# Sequence changes in a minibinder against Filifactor UPF0122 protein

The target is the UPF0122 protein HMPREF0389_00817 from Filifactor.

Target sequence: MDLEKFVEIELLFSLYQQLLTEKQRQVMEYYYQEDYSLSEISDLLGISRQAVHDNIKRTEIQLFEYESKLRLSDKLSKTEELERNINQLEEFLKHDTVSLRTKKLVETIKSQCKELLE

Starting binder: MEERRREKIERAERLQKEYLKIIRKLLEEFIEAAKSGGSLEELERIASAIYRYAKAEIRAEREVLSE

Here is the predicted structure of the unmutated complex.
Amino acid sequence: MDLEKFVEIELLFSLYQQLLTEKQRQVMEYYYQEDYSLSEISDLLGISRQAVHDNIKRTEIQLFEYESKLRLSDKLSKTEELERNINQLEEFLKHDTVSLRTKKLVETIKSQCKELLE
Amino acid sequence: MEERRREKIERAERLQKEYLKIIRKLLEEFIEAAKSGGSLEELERIASAIYRYAKAEIRAEREVLSE
């Protein structure tokens, strides 16, 4: 598993964990937050390595399904980008003039707002 | 338990739809202000409102999921 996918799943877990069973949360905490191996989790929970692996894979699928419905991760990312550009627009207000950079920033903010509606 | 989970998701989806109506109206105002030469201050205020409603929507959904 590459680092980008690991980080993505960890973020989805933090957003959607209240929709998981307690057993699913426990396994995901060990694996993604505490960095336990499948063998270590197997020993801790008294179940086979295969059962641990299957639990993780099923939970990952469920996390992506929740994100497809609610898009919390996507919306959070887009609002953070929008905030940064609004802060930059606020900085331009201090100069009380309209520049080419200001006009480009306004068009960028418009595009970001449209993406929130999609 | 599955029914409770389904109800949370449905409530979050309804909140999303209501907030998106507000954000859509604000975006129309932003576009009109930009076209009509509205002041930079007016543009910043409308964009900030869009941001605040978008954050409020996310927070409201997360609160529902945590119940």

All structures and the effects of all sequence changes are inferred from computer predictions, and none is measured.

## Trial 1

With the parent sequence (the best design so far) as the baseline, E57→L leaves predicted affinity about the same. E57, in the binder's second helix, forms a salt bridge with target K75. Leucine gives up the charge pairing but packs against the same lysine, so this salt bridge appears dispensable when a nonpolar contact replaces it. The change is not kept.

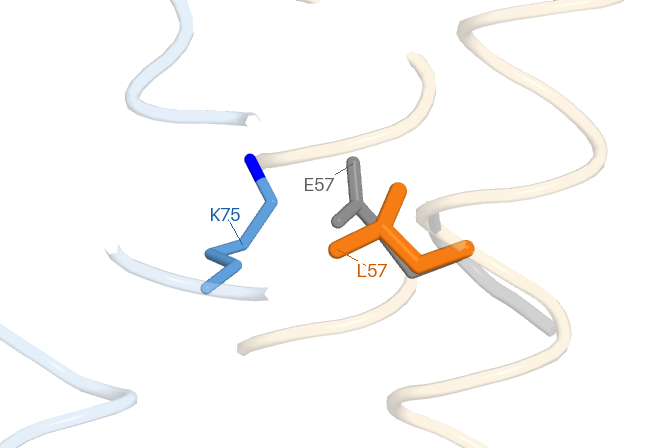
Binder change E57→L beside target K75, with the old side chain in gray, the new one in orange and target residues in blue. Dashes in these pictures mark polar contacts in a single prediction; some don't hold up in repeat predictions, and the text doesn't count them.

## Trial 2

The binder with A54→F and I58→D is predicted to be a much weaker hit than the parent sequence. In the second helix, A54 only grazes target T79 and L116, while I58 packs against target K75 and L76. The variant has no reliable modelled pose. Phenylalanine may crowd the interface, and aspartate may bury a charge beside a leucine, but the two effects cannot be separated. Both changes are dropped.

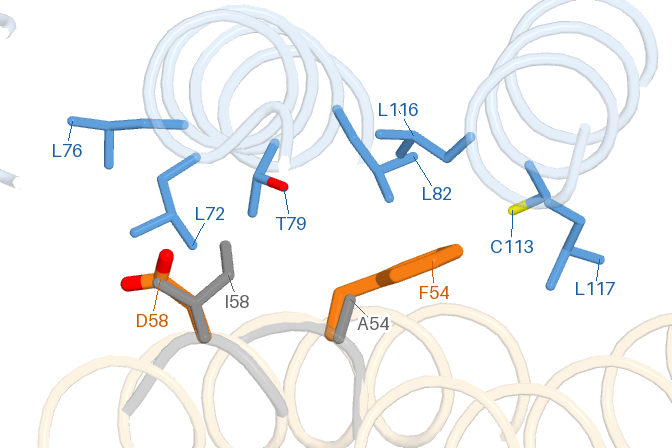
A54→F and I58→D with target residues including L76, T79 and L116.

## Trial 3

If the binder is edited by L40→H, it is expected to bind about as strongly as the parent sequence. L40, early in the second helix, rests on target L93 and T102. Histidine retains both contacts and reaches target V98, while binder L43 loses its packing on target V106. The site seems to accept a partly polar ring. The parent sequence is retained.

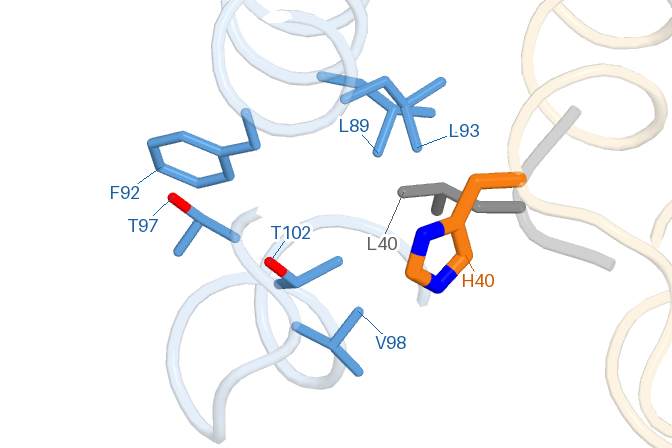
L40→H near target L93, V98 and T102.

## Trial 4

If L20→V, F30→Y, A47→N and I50→G are introduced, predicted binding is severely impaired. In the first helix, L20 packs on target L117 and F30 on target V106, I109 and K110. In the second, A47 meets target I86 and I50 meets target C113. The variant cannot be placed with confidence. Shortening two side chains and making two more polar probably erodes this largely hydrophobic surface, though no single change can be blamed. None is kept.

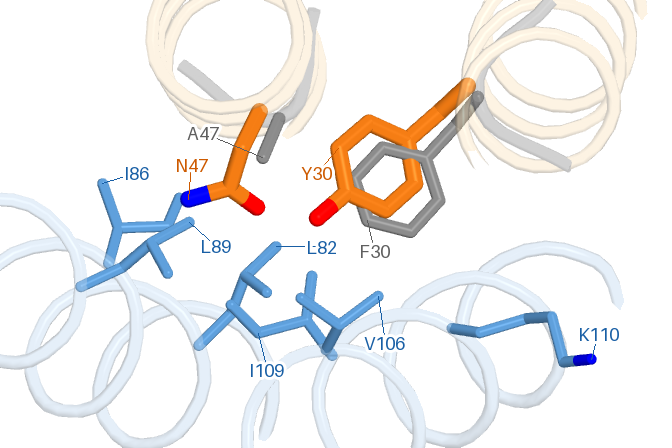
F30→Y and A47→N, superimposed on the parent's pose, near target I86, V106, I109 and K110.

## Trial 5

Relative to the parent sequence, A34→G with L65→A sharply lowers predicted affinity. A34, late in the first helix, makes only marginal contact with target V106. L65, near the binder's C-terminus, lies against target Y16, L19 and L70. No dependable pose emerges. Alanine probably leaves that hydrophobic patch uncovered, and glycine may also loosen the first helix. Both changes are discarded.

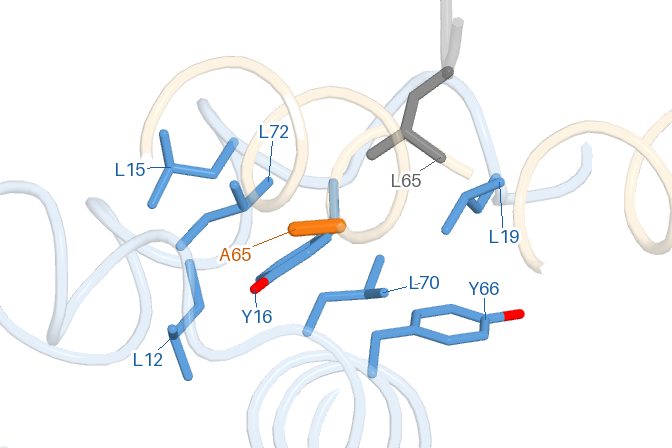
L65→A, superimposed on the parent's pose, near target Y16, L19 and L70.

## Trial 6

The variant carrying A47→Y and I58→R is a far weaker predicted hit than the parent sequence, and is set aside. The changes replace the compact contact of A47 with target I86 and the packing of I58 on target K75 and L76. The new binding arrangement is uncertain. Tyrosine may not fit, and arginine brings a positive charge close to the target lysine. Both charges tried at position 58 accompany large predicted losses, although each is paired with an enlarged alanine site.

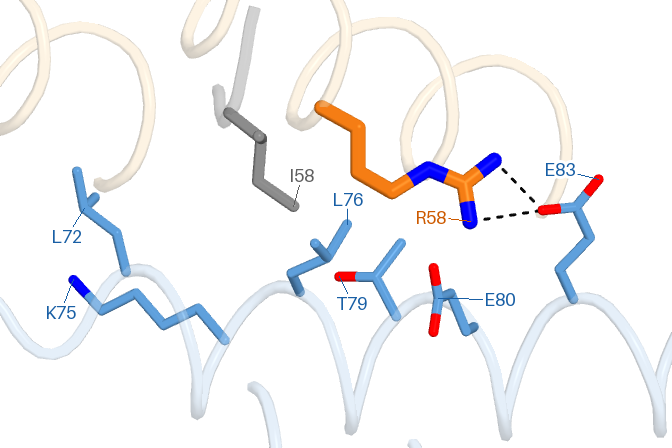
I58→R with target residues including L72, K75 and L76.

## Trial 7

With E13→P, the binder is expected to bind much less strongly than the parent sequence, and no convincing pose is found. E13 has only slight contact with target K69 and L70, so little direct interaction is at stake. Proline lacks a backbone amide hydrogen and probably distorts the first helix, which also presents R5 and I9 to the target. The change is rejected.

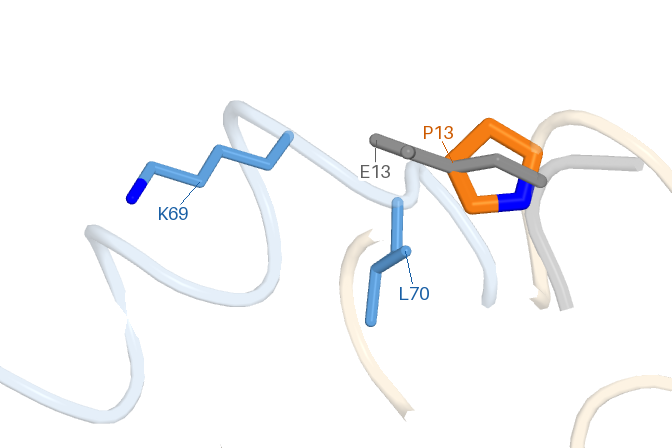
E13→P beside target K69 and L70.

## Trial 8

When S48→T is introduced, the predicted result is improved binding. At this second-helix position, serine and threonine alike only brush target I86. Threonine adds a methyl group, but the contacts do not explain the gain. The variant becomes the parent sequence.

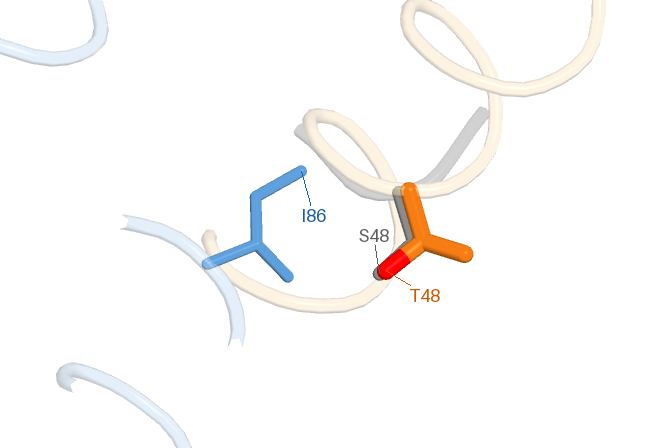
S48→T beside target I86.

## Trial 9

Against the new parent sequence, L43→G with I50→V greatly reduces predicted affinity. Both residues lie in the second helix, L43 against target V106 and I50 against target C113. The variant has no well-defined pose. Glycine removes a whole side chain and favors helices poorly, while valine trims one carbon, so lost packing or a less stable helix could be responsible. Neither change is carried forward.

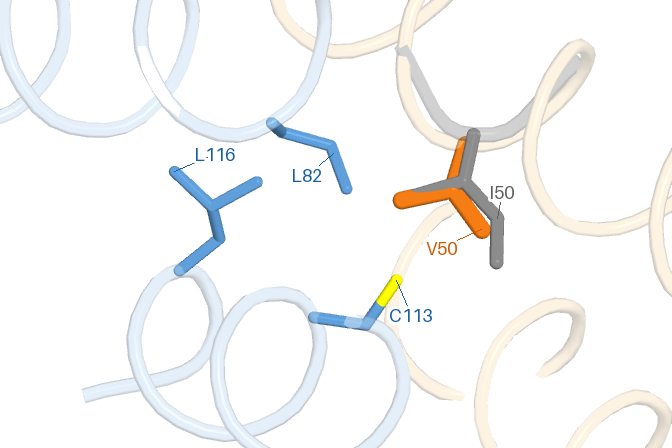
I50→V near target L82, C113 and L116.

## Trial 10

The binder with E13→Q and Q16→G is a stronger predicted hit than the parent sequence. In the first helix, Q13 donates a hydrogen bond to the backbone of target K69, which glutamate only grazed and could not donate to. Glycine gives up the faint contact of Q16 with target K75. Binder I9 also gains packing on target K69, and binder E57 on target K75. The hydrogen bond is a plausible contributor, though it is not isolated here. Both changes enter the parent sequence.

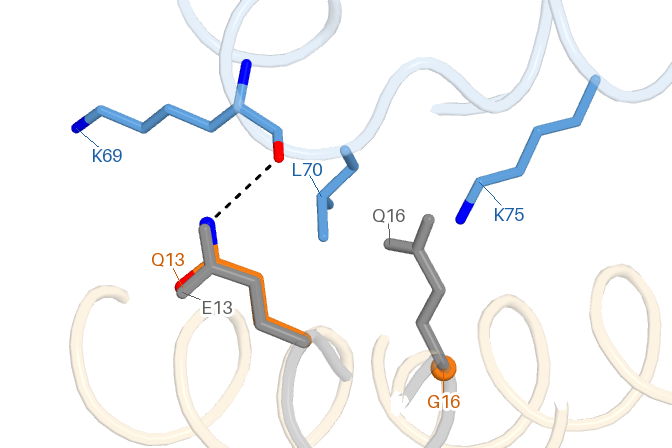
E13→Q and Q16→G near target K69, L70 and K75.

## Trial 11

If the parent sequence is edited by A12→G and L40→Y, it is predicted to bind far less strongly. Before the change, A12 lightly touches target L70 and L40 packs on target L93 and T102. Afterwards, no trustworthy pose is obtained. A second glycine one turn from G16 could destabilize the first helix, or tyrosine could fit poorly in this setting; the trial does not distinguish these possibilities. The pair is not adopted.

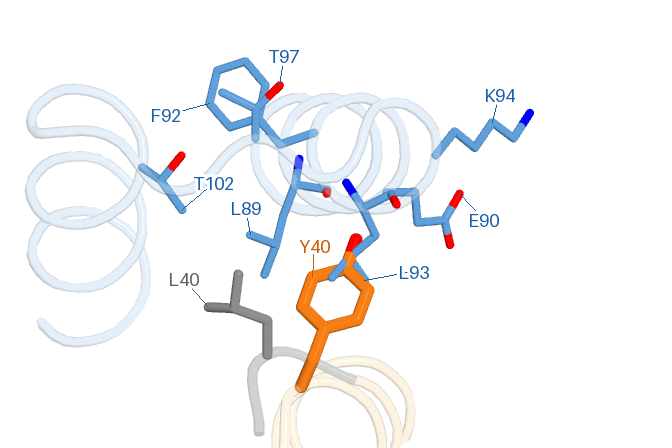
L40→Y, superimposed on the parent's pose, near target L89, L93 and T102.

## Trial 12

Introducing G16→Q and K35→E brings essentially no change in predicted binding. Neither first-helix position has a steady target contact in the parent sequence. The restored Q16 hydrogen-bonds to the backbone of target L70, and E35 just reaches target K110. Elsewhere, binder A12 and L27 gain packing while binder E41 and E57 lose some. Since glycine can be reverted here without evident cost, E13→Q is the likelier source of the gain in trial 10. The parent sequence stands.

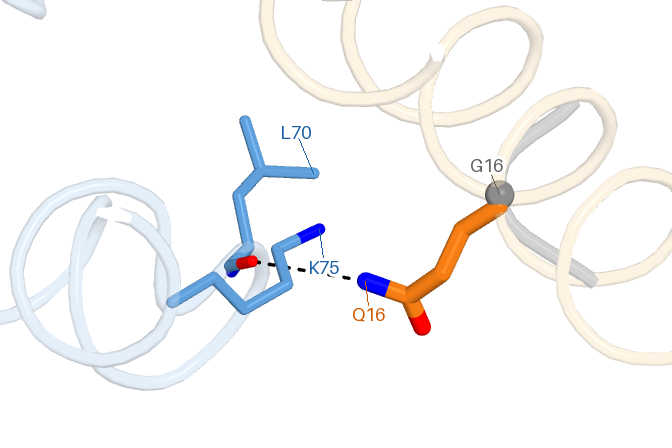
G16→Q near target L70 and K75.

## Trial 13

With the parent sequence as the baseline, R62→L keeps predicted affinity roughly level. R62, late in the second helix, packs on target L15. Leucine preserves that contact and adds target L72, and binder L40 picks up target V98. The arginine's charge therefore seems unnecessary here, with its aliphatic stem serving about as well as leucine. R62 is retained.

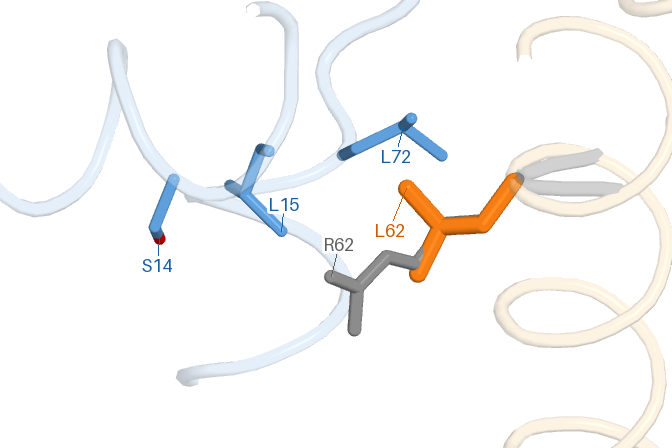
R62→L near target S14, L15 and L72.

## Trial 14

The variant with Q13→L, L40→V, L43→W and E44→K is predicted to be a weaker hit than the parent sequence. L13 trades the hydrogen bond to target K69 for packing on target L70, and binder I9 also loses contact with target K69. V40 keeps target L93 but exchanges T102 for V98, while W43 packs on target V106, which L43 now only grazes. K44 replaces a like-charge approach to target E90 with a salt bridge, but gives up packing on target L89 and L93. The lost interactions may outweigh the new ones, though their shares are unknown. All four changes are dropped.

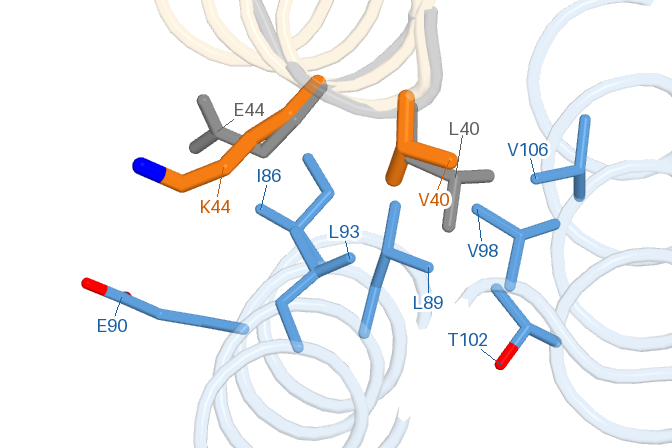
L40→V and E44→K with target residues including L89, E90, L93 and V98.

## Trial 15

After R5→Y, I9→L, Q13→V and L27→Q, the binder is expected to bind much less strongly, and its position on the target is unresolved. All four sites are in the first helix. R5 hydrogen-bonds to target Y66 and the L19 backbone, I9 packs on target L19, Y66, K69 and L70, and Q13 bonds to the K69 backbone. Further along, L27 rests on target C113 and K114. The changes probably disrupt the hydrogen bonds while making a packing site polar, with no one cause identifiable. The parent sequence is unchanged.

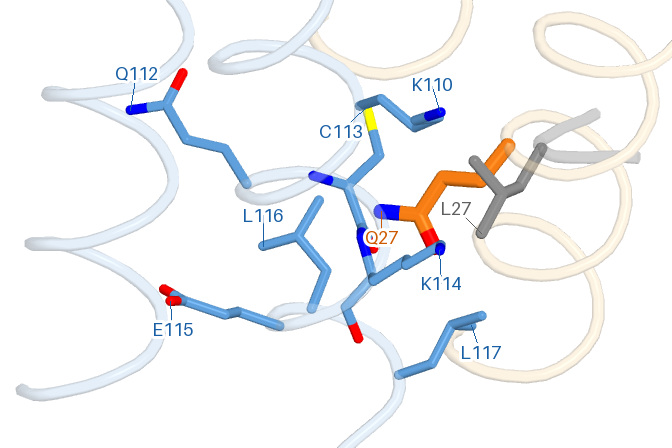
L27→Q, superimposed on the parent's pose, near target C113, K114 and L117.

## Trial 16

If E61→V and L65→V are introduced, predicted binding stays about the same. At the end of the second helix, V61 still packs on target L72 but cannot form the salt bridge to target K75. V65 retains target L19 and loses Y16 and L70. Binder R62 gains packing on target L72, while binder I9 loses target L70 and Q13 loses its hydrogen bond. The contacts do not explain why these losses are tolerated, but none seems indispensable. The changes are not kept.

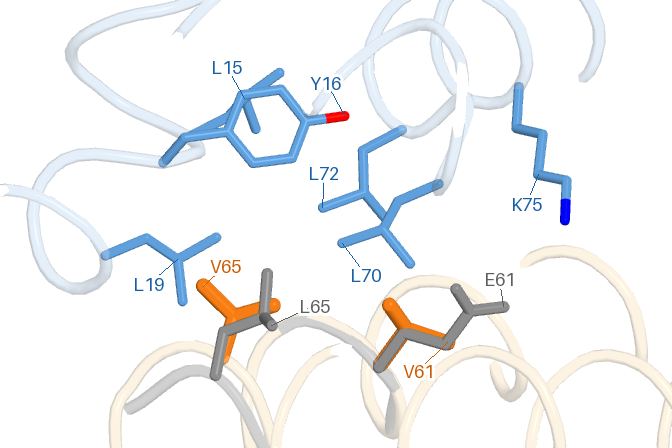
L65→V and E61→V with target residues including L19, L70, L72 and K75.

## Trial 17

Compared with the parent sequence, the combination of A34→Y, L40→Y, Y51→L and L65→F raises predicted affinity. Position 34 has no steady target contact as alanine, but as tyrosine it packs on target V106 and E107 and hydrogen-bonds to E107. Y40 extends the leucine's contacts with target L93 and T102 to V98, K103 and V106. L51 loses the hydrogen bond to target E83 but keeps packing on T79, E83 and I86 and adds L82, while binder K55 forms a salt bridge with target E83. F65 adds target Q18 and L72 to Y16, L19 and L70.

Broader packing at both ends of the interface plausibly explains the gain, despite some lost contacts for binder I9, F30 and E41, but no change is isolated. Y40 is accommodated here, which suggests that the loss in trial 11 arose from A12→G or from the different surroundings. All four changes are kept.

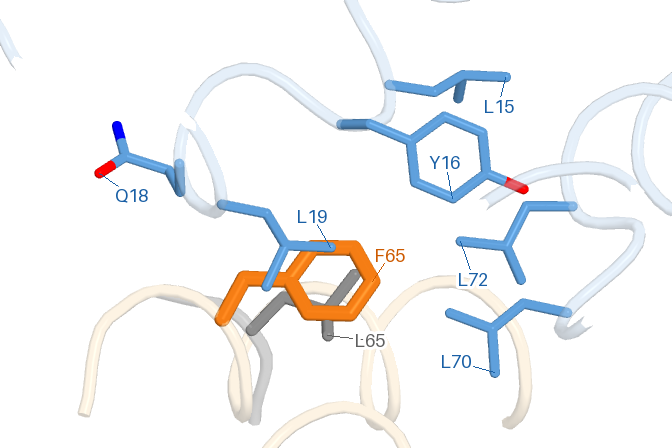
L65→F with target residues including Y16, Q18, L19, L70 and L72.

## Final design

The best design is that of trial 17, which carries E13→Q, Q16→G, A34→Y, L40→Y, S48→T, Y51→L and L65→F. It has a confidently modelled interface and is predicted to bind far better than the starting binder.

Final sequence: MEERRREKIERAQRLGKEYLKIIRKLLEEFIEAYKSGGSYEELERIATAILRYAKAEIRAEREVFSE

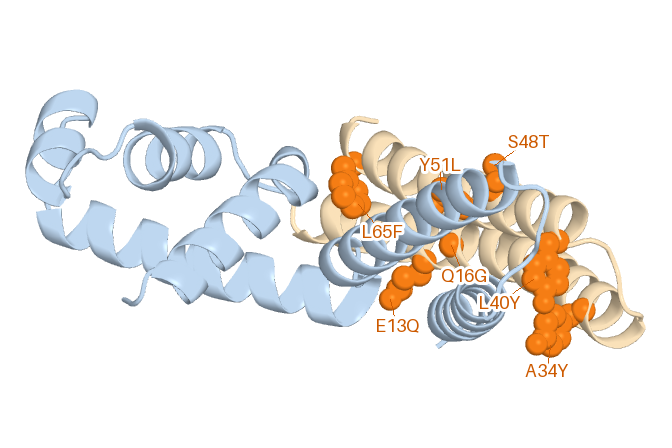
The final complex, with the target in pale blue, the binder in pale orange and side chains that differ from the start as orange spheres.

## What the predictions favor

The predictions favor continuous nonpolar packing along both binder helices. Binder L20, I23, L27, F30 and I50 cover the target stretch from I109 to L117, while L51 and I58 meet the stretch from K75 to I86. Alanine suits the close contacts at binder positions 47 and 54. Much of this evidence comes from combined changes, so it supports the pattern more firmly than any one residue.

Both ends accommodate aromatic side chains, with binder Y34 and Y40 near target V106 and binder F65 over target Y16, L19, L70 and L72. Binder R5 and Q13 supply hydrogen-bond donors to the target backbone, with I9 packing between them. Threonine is favored over serine at position 48, for unclear reasons. Charge appears less important, since binder E57, E61 and R62 can each become nonpolar, in separate variants, without an evident predicted cost.

The predictions argue against proline at binder position 13. Less directly, they disfavor charges at 58, bulky rings at 47 and 54, polar replacements at 27 and 30, and cutting side chains at 12, 43, 50 or 65 back to glycine or alanine.